Engineer: The target is a KTSC domain-containing protein from Actinomycetota, possibly just one domain of it. Its sequence is: MIDVRMVPVASSNLAEVGYEGGNLYVRFRSGGLYVYSGVPPATHAALMGAASKGSYLHRFVKLFHPCRRVG

The binder is a nanobody, numbered sequentially rather than by an antibody scheme. It starts as: QVQLQESGGGLVQPGGSLTLSCAASGYIDDVIVYGWFRQAPGKENEGVAAIDADTGETTYADSVKGRFTISRDNAKDTVYLRMNSLKPEDTAIYYCASDKDYGPPGNEFEYWGQGTQVTVSS

Modelled complex:
Amino acid sequence: MIDVRMVPVASSNLAEVGYEGGNLYVRFRSGGLYVYSGVPPATHAALMGAASKGSYLHRFVKLFHPCRRVG
Amino acid sequence: QVQLQESGGGLVQPGGSLTLSCAASGYIDDVIVYGWFRQAPGKENEGVAAIDADTGETTYADSVKGRFTISRDNAKDTVYLRMNSLKPEDTAIYYCASDKDYGPPGNEFEYWGQGTQVTVSS
């Protein structure tokens, strides 16, 4: 059970984003909820402010942070 | 569909330099990111560097900052990884990868090259 506030975002690939305690939660529009561990708060804030959240996710999150599917 | 072909790997002594190339072809207009990953023997695949296909913004793993430079030649649809001050720990198969905005969830890039071996040994 995921008890993290998820915020809808404007993106062709990402539906919702949440963040708690170094864990970045991403719900993709294709389905599935993934958590990326070890994500600094500054990275979360920069993702939420990015003009292209997909590009930012690839360059700063997908490249470096392990993830697991949780939903 | 995107095809990626790496080249430029080889054997080099510690402290040496190599430049890897990745030629991209196919339908690449929608690619948003190019990246380099590496896999050392017996280890998990790890991200090395990435470049935004539109803005040219770059990101590097801490282990390679100051030594490696990713760049892209838009006219030739080629991505480069210039590697300086090479160490034995940089020994790995290096993979070029790319993704479109509609790429897979998780931490997988959608398109991958076949890899090129870099060996740093005296």

Which site are we discussing?

Analyst: A helical stretch of the target from Gly54 to Phe64, the strand residues Phe28, Tyr34, Tyr36 and Cys67, and nearby loops. Every structure and binding effect here is computed, not measured.

Engineer: The starting design is the current lead, and it has no reliable pose to read contacts from. Is changing aspartate 52 to asparagine in CDR2 and aspartate 101 to asparagine in CDR3 likely to make it stickier?

Analyst: No, likely less sticky. Two negative charges go, but the placement stays uncertain, so contacts cannot explain the loss.

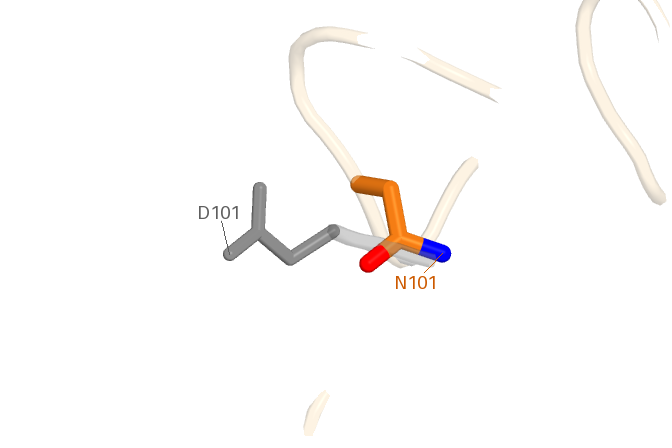
Aspartate 101 to asparagine, with the old binder laid onto the new pose, old side chain gray and new orange; target residues, blue elsewhere, are too distant to draw. Each close-up shows one of several predicted models, with close polar atoms joined by dashes; the description keeps to bonds found in a majority of the models.

Engineer: What happens to binding with aspartate 101 to glutamate, glycine 106 to arginine and asparagine 107 to threonine, all in CDR3?

Analyst: It probably deteriorates. This mutant also lacks a dependable pose, leaving the cause open.

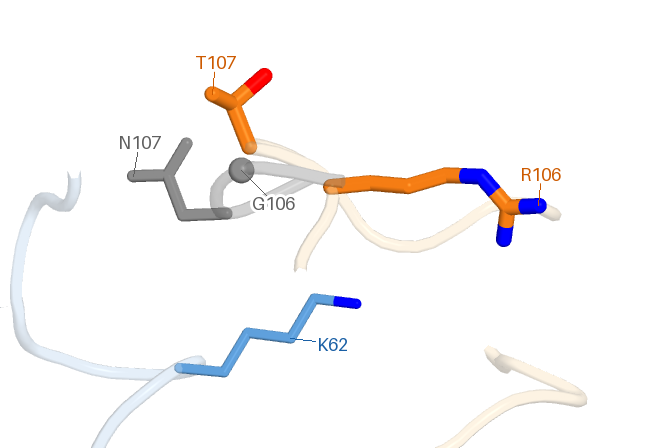
Asparagine 107 to threonine and glycine 106 to arginine near target Lys62, with the old binder laid onto the new pose.

Engineer: Take threonine 59 to tryptophan in CDR2, with aspartate 99 to serine and proline 104 to glutamate in CDR3. Does that lose or gain affinity?

Analyst: It loses predicted affinity, again with no trustworthy interface to interpret. The starting design remains the current lead.

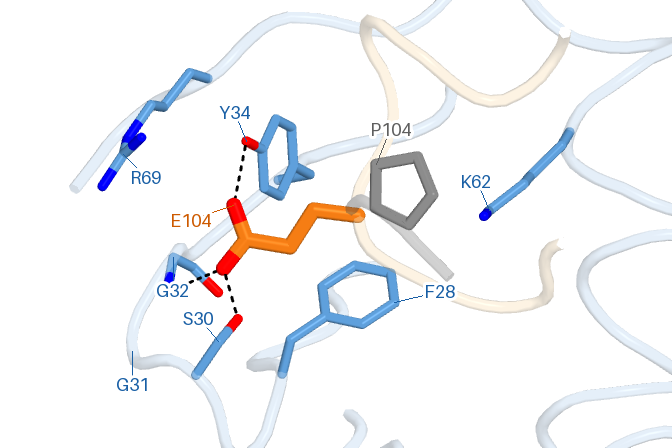
Proline 104 to glutamate, with target residues including Phe28, Tyr34 and Lys62.

Engineer: Would threonine 59 to serine in CDR2, plus glutamate 108 to aspartate in CDR3, strengthen the grip?

Analyst: Yes, modelled binding strengthens, and this becomes the current lead. Binder Ser59 hydrogen-bonds to the backbone of target Arg59 and rests against Arg59 and Phe60, while binder Asp108 makes a backbone hydrogen bond with target Lys62. Both side chains shrink by one carbon, which may permit a closer fit, though neither can be credited alone.

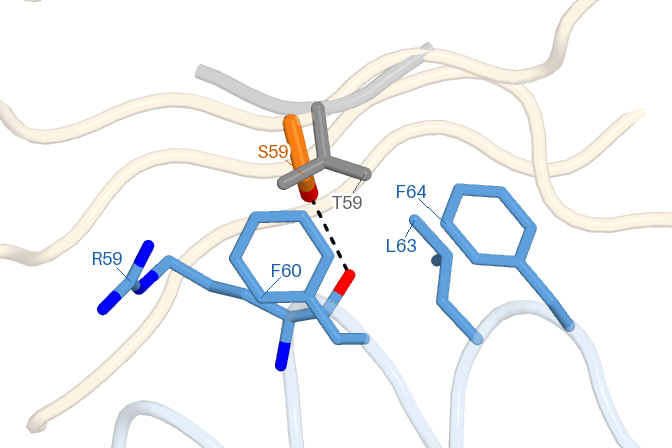
Threonine 59 to serine beside target Arg59, Phe60, Leu63 and Phe64.

Engineer: In CDR1, Ile32 and Val33 lie against target His58, and in CDR3, Pro104 has a backbone hydrogen bond with target Lys62. Would a mutant with isoleucine 32 to valine, valine 33 to isoleucine and proline 104 to arginine outcompete the current lead?

Analyst: Plausibly it would, by prediction, and all three carry forward. Val32 makes no lasting contact, but Ile33 reaches both His58 and Arg59 on the target. Arg104 keeps the backbone bond, despite bringing positive charge near Lys62. Binder Glu57 and Ala61 gain packing against target Arg59 and Phe64 respectively, while bonds to target Ser12 and Asn13 go. Better coverage of the helical stretch may explain the joint gain.

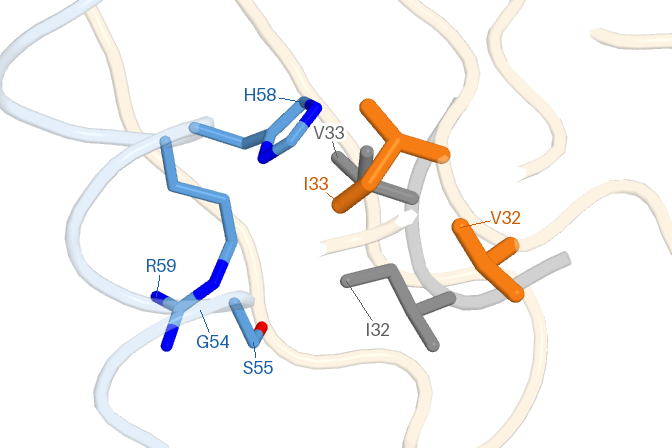
Valine 33 to isoleucine and isoleucine 32 to valine, with target Gly54, Ser55, His58 and Arg59.

Engineer: Binder Asp52 hydrogen-bonds to target Ser55, and Gly103 in CDR3 only grazes target Asn13, Phe28, Ser30 and His58. Are aspartate 52 to glutamate and glycine 103 to aspartate likely to make the binder stickier?

Analyst: No, it is predicted to be far less sticky. Glu52 keeps the bond and adds a salt bridge to target Arg59, and Asp103 engages target Asn13 and Ser30. However, binder Asp99 loses target His58, and binder Ala50 loses Arg59. The new contacts may come at the expense of better ones.

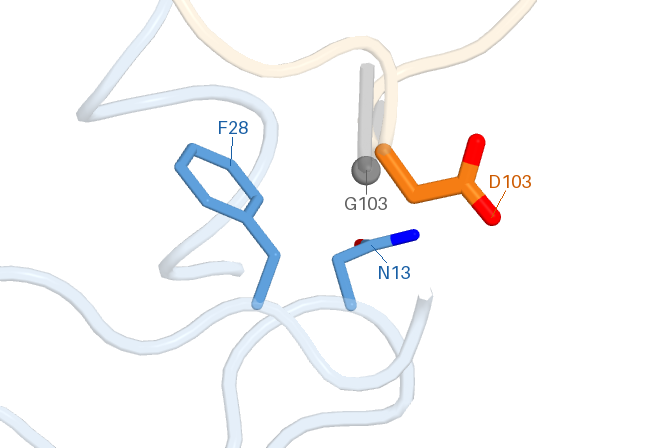
Glycine 103 to aspartate beside target Asn13 and Phe28.

Engineer: What happens with glycine 103 to aspartate alone, at that same lightly touching position?

Analyst: Binding probably deteriorates, though less severely, which suggests Glu52 adds harm in the pair. Asp103 again meets target Asn13 and makes a backbone hydrogen bond with Ser30. Glycine may allow a loop shape that a side chain strains.

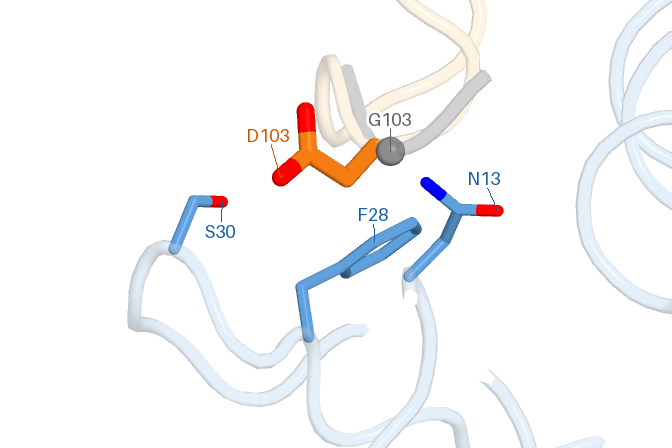
Glycine 103 to aspartate with target Asn13, Phe28 and Ser30.

Engineer: Binder Asp52 bonds to target Ser55, Thr58 in CDR2 brushes target Arg59 and Phe60, and Pro105 in CDR3 sits against target Phe28 and Tyr34. Does affinity rise or fall with aspartate 52 to tryptophan, threonine 58 to aspartate and proline 105 to aspartate?

Analyst: Predicted affinity falls sharply, and the pose becomes unreliable. A carboxylate would suit those aromatic rings less than proline does, and tryptophan may crowd its site, but the effects cannot be separated.

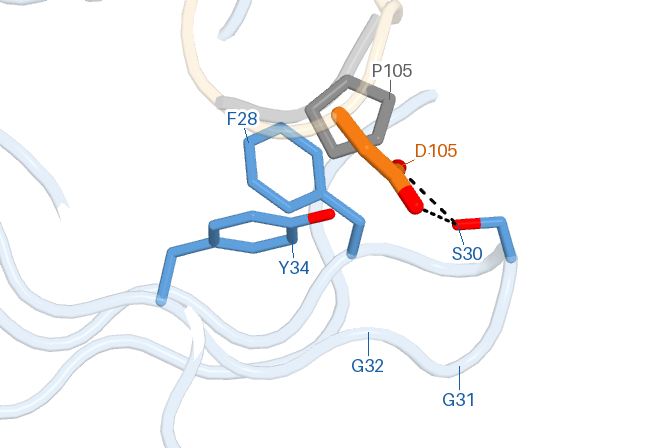
Proline 105 to aspartate, with target residues including Phe28 and Tyr34.

Engineer: Binder Ser59 bonds to the backbone of target Arg59. Asn107 in CDR3 bonds to the backbone of target His65 and touches Lys62 and Cys67. Would serine 59 to valine with asparagine 107 to serine tighten the grip?

Analyst: No, the computed grip is much weaker, with no convincing pose. Valine has no hydroxyl to offer, and serine may be too short to replace asparagine, so either could contribute.

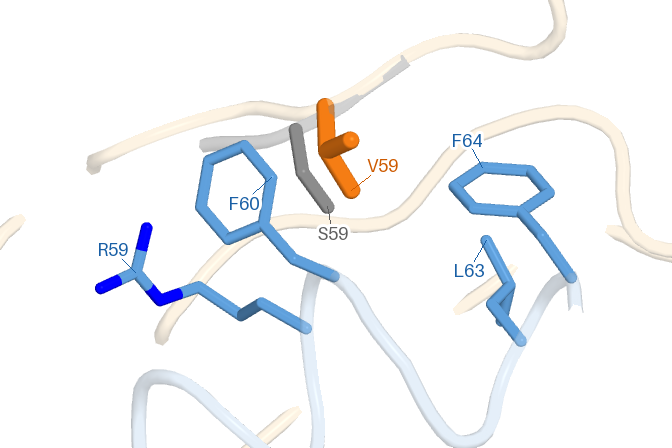
Serine 59 to valine near target Arg59, Phe60, Leu63 and Phe64.

Engineer: Binder Ile33 lies against target His58 and Arg59. Would the isoleucine 33 to alanine mutant outcompete the current lead?

Analyst: No, it would be expected to lose. Ala33 hardly reaches His58, and binder Asp101 and Tyr102 lose their backbone hydrogen bonds with that histidine. Isoleucine's bulk probably helps seat the binder on the helix.

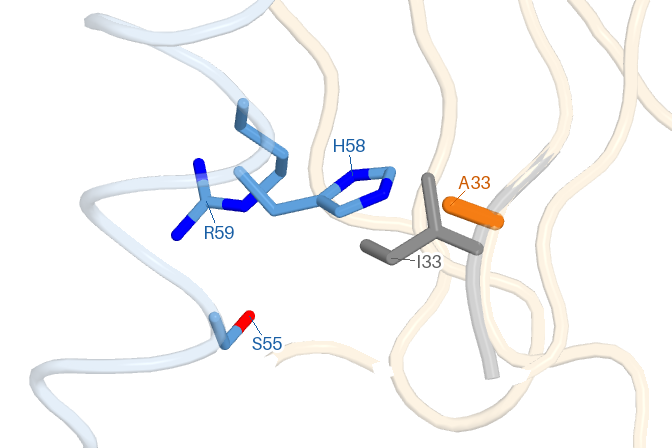
Isoleucine 33 to alanine with target Ser55, His58 and Arg59.

Engineer: Back to binder Gly103, which skims the target around Asn13 and Ser30. Is glycine 103 to asparagine likely to be stickier?

Analyst: No, likely less sticky. Asn103 forms hydrogen bonds with both, but binder Asp99 comes away from target His58. Since neutral asparagine and charged aspartate both lose, the trouble seems to be replacing glycine, rather than charge alone.

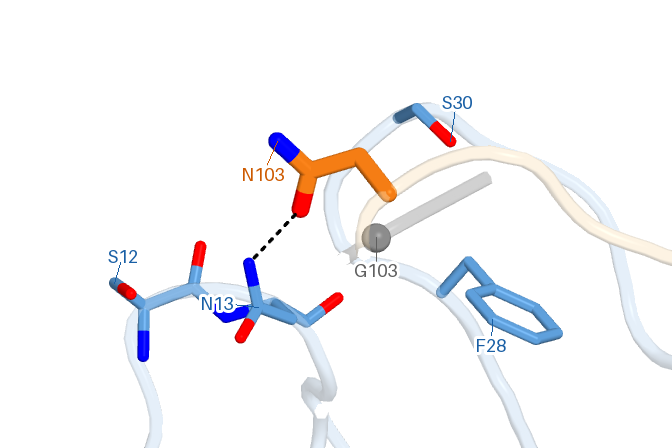
Glycine 103 to asparagine among target Ser12, Asn13, Phe28 and Ser30.

Engineer: Phe109 in CDR3 leans on target His58. What happens to binding with phenylalanine 109 to leucine?

Analyst: It probably stays level, and the current lead keeps phenylalanine. Leu109 has no persistent contact, and several bonds shift elsewhere, so the ring appears dispensable.

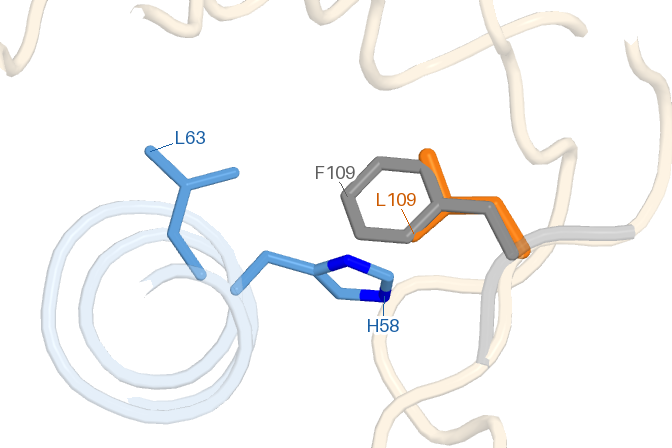
Phenylalanine 109 to leucine near target His58 and Leu63.

Engineer: Binder Gly106 makes a backbone hydrogen bond with target Tyr36. Does glycine 106 to glutamine lose or gain affinity?

Analyst: It loses a great deal of predicted affinity. Gln106 only brushes target Tyr34, Lys62 and Cys67. The Tyr36 bond passes to binder Pro105, and binder Asp108 loses its bond with Lys62. A side chain here probably displaces the loop from the target's strand.

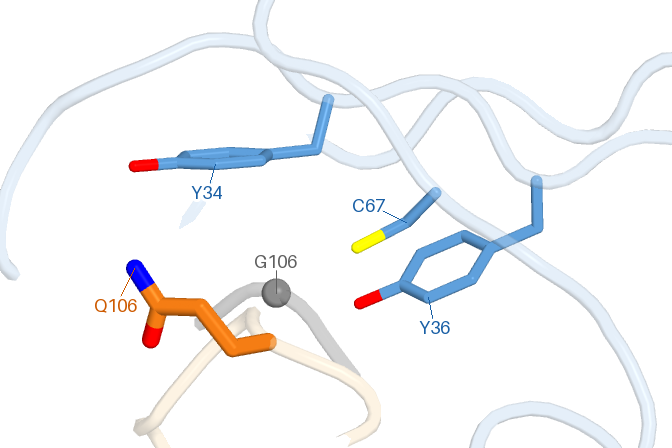
Glycine 106 to glutamine with target Tyr34, Tyr36 and Cys67.

Engineer: Would isoleucine 33 to leucine with glycine 106 to glutamate strengthen the grip? The isoleucine covers target His58 and Arg59, and the glycine bonds with target Tyr36.

Analyst: No, the modelled grip weakens greatly. Leu33 keeps both partners, whereas Glu106 trades Tyr36 for a backbone bond with target Lys62, and binder Asn107 leaves target Cys67. The resemblance to the glutamine mutant points to position 106, without clearing leucine.

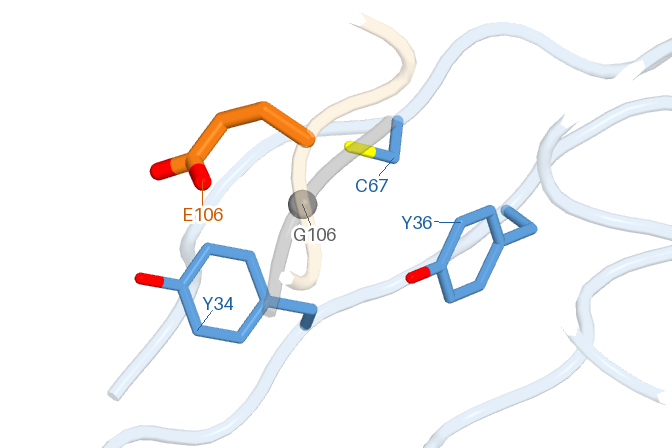
Glycine 106 to glutamate with target Tyr34, Tyr36 and Cys67.

Engineer: Binder Asp108 has a backbone hydrogen bond with target Lys62. Would aspartate 108 to threonine outcompete the current lead?

Analyst: Plausibly not; the predictions look evenly matched, so aspartate stays. Thr108 makes the same bond, suggesting that negative charge is unnecessary here.

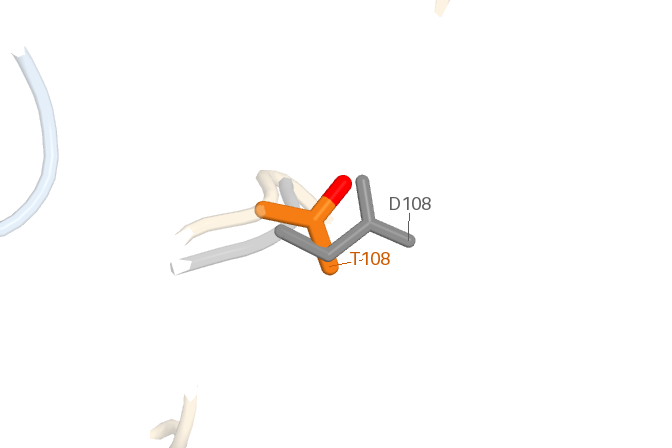
Aspartate 108 to threonine, with no target residue near enough to draw.

Engineer: Binder Ser59 contacts target Arg59 and Phe60, and binder Asp108 contacts target Lys62. Is reverting both, serine 59 to threonine and aspartate 108 to glutamate, likely to make the binder stickier?

Analyst: No, likely far less sticky. Thr59 keeps those contacts and adds target Phe64, but Glu108 has no stable partner, and binder Asp99 loses its salt bridge with Lys62. The smaller pair seems to fit better, though which member matters more remains unresolved.

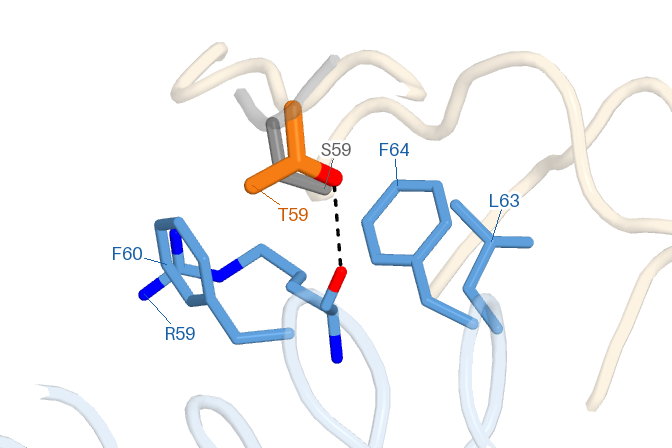
Serine 59 to threonine beside target Arg59, Phe60, Leu63 and Phe64.

Engineer: Binder Asp52 bonds to target Ser55, while binder Asp101 and Phe109 both contact target His58. What happens with aspartate 52 to asparagine, aspartate 101 to alanine and phenylalanine 109 to methionine?

Analyst: Binding probably deteriorates badly, and no credible pose remains. Removing two negative charges near a site bearing arginine and lysine might hurt, but there are no contacts to confirm that.

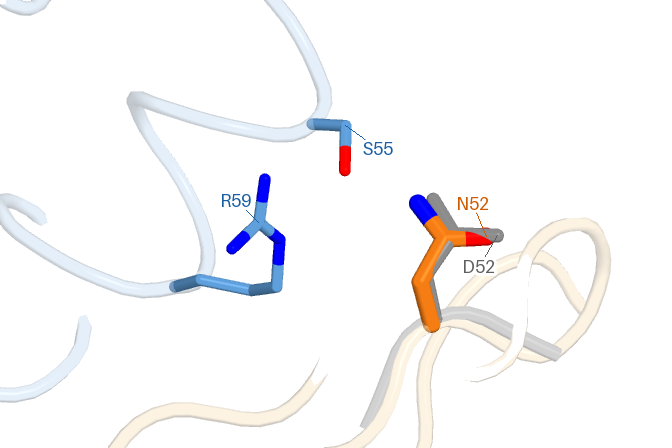
Aspartate 52 to asparagine near target Ser55 and Arg59, with the mutant laid onto the earlier design's pose.

Engineer: Lys100 in CDR3 has no consistent contact with the target. Does lysine 100 to threonine lose or gain affinity?

Analyst: It gains predicted affinity and becomes the current lead. Thr100 has no consistent contact either. Binder Phe109 now meets target Lys62, and binder Asp101 loses its backbone bond with target His58, which hardly explains the gain. Reduced charge repulsion or a changed loop preference is possible.

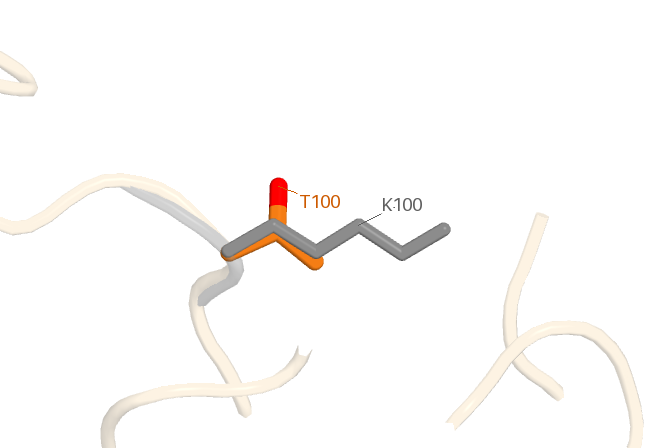
Lysine 100 to threonine, with no target residue close enough to show.

Engineer: Binder Asp52, Arg104 and Gly106 hydrogen-bond with target Ser55, Lys62 and Tyr36 respectively. Would aspartate 52 to serine, arginine 104 to serine and glycine 106 to glutamate together outcompete the current lead?

Analyst: No, that mutant is expected to lose heavily, and its placement is uncertain. Replacing Gly106 is a reasonable suspect, though the other mutations may contribute.

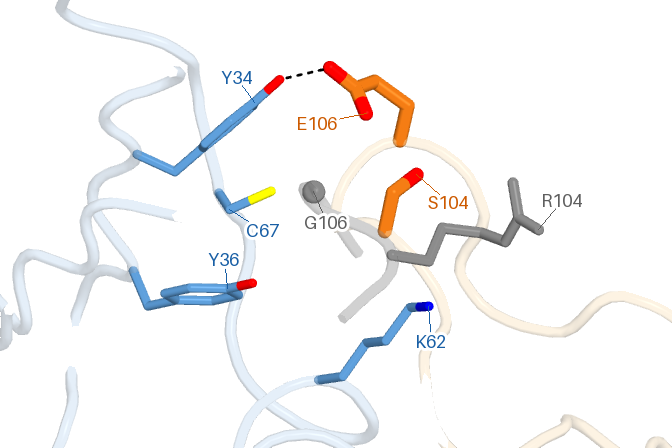
Glycine 106 to glutamate and arginine 104 to serine, with target Tyr34, Tyr36, Lys62 and Cys67.

Engineer: Which design comes out best overall?

Analyst: The one carrying Val32, Ile33, Ser59, Thr100, Arg104 and Asp108. It is predicted to bind far better than the start, with moderate confidence in its interface. Its sequence is: QVQLQESGGGLVQPGGSLTLSCAASGYIDDVVIYGWFRQAPGKENEGVAAIDADTGETSYADSVKGRFTISRDNAKDTVYLRMNSLKPEDTAIYYCASDTDYGRPGNDFEYWGQGTQVTVSS

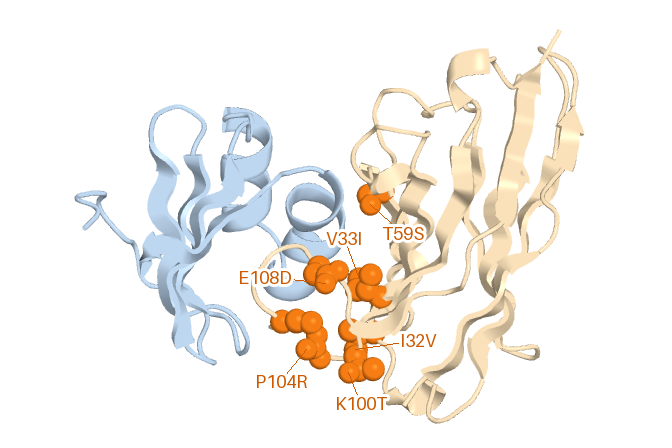
The whole final complex, target pale blue and binder pale orange, with side chains that differ from the start as orange spheres.

Engineer: So what does this target want from a binder?

Analyst: Along the target's helical stretch, the predictions favor a bulky aliphatic residue at binder position 33 and a small hydroxyl at 59, specifically isoleucine and serine, the latter supported alongside Asp108. Acidic binder residues surround them: Asp52 bonds to target Ser55, Glu57 pairs with target Arg59, and Asp99 engages target His58 and Lys62. The nanobody's Phe37, Gly47, Ala50 and Ala61 cover the target's hydrophobic Leu63 and Phe64.

In CDR3, they favor glycine at 103 and especially 106. That loop sets Pro105 against target Phe28 and Tyr34, and Asn107 against the backbone of target His65. Threonine is preferred to lysine at 100, while 108 tolerates threonine and 109 leucine. The predictions argue against giving either glycine a side chain, trimming 33 to alanine, restoring Thr59 and Glu108 together and, less certainly, replacing Asp52. Extra local contacts appear to be a poor trade when they disturb the hold on the target's His58, Arg59 and Lys62.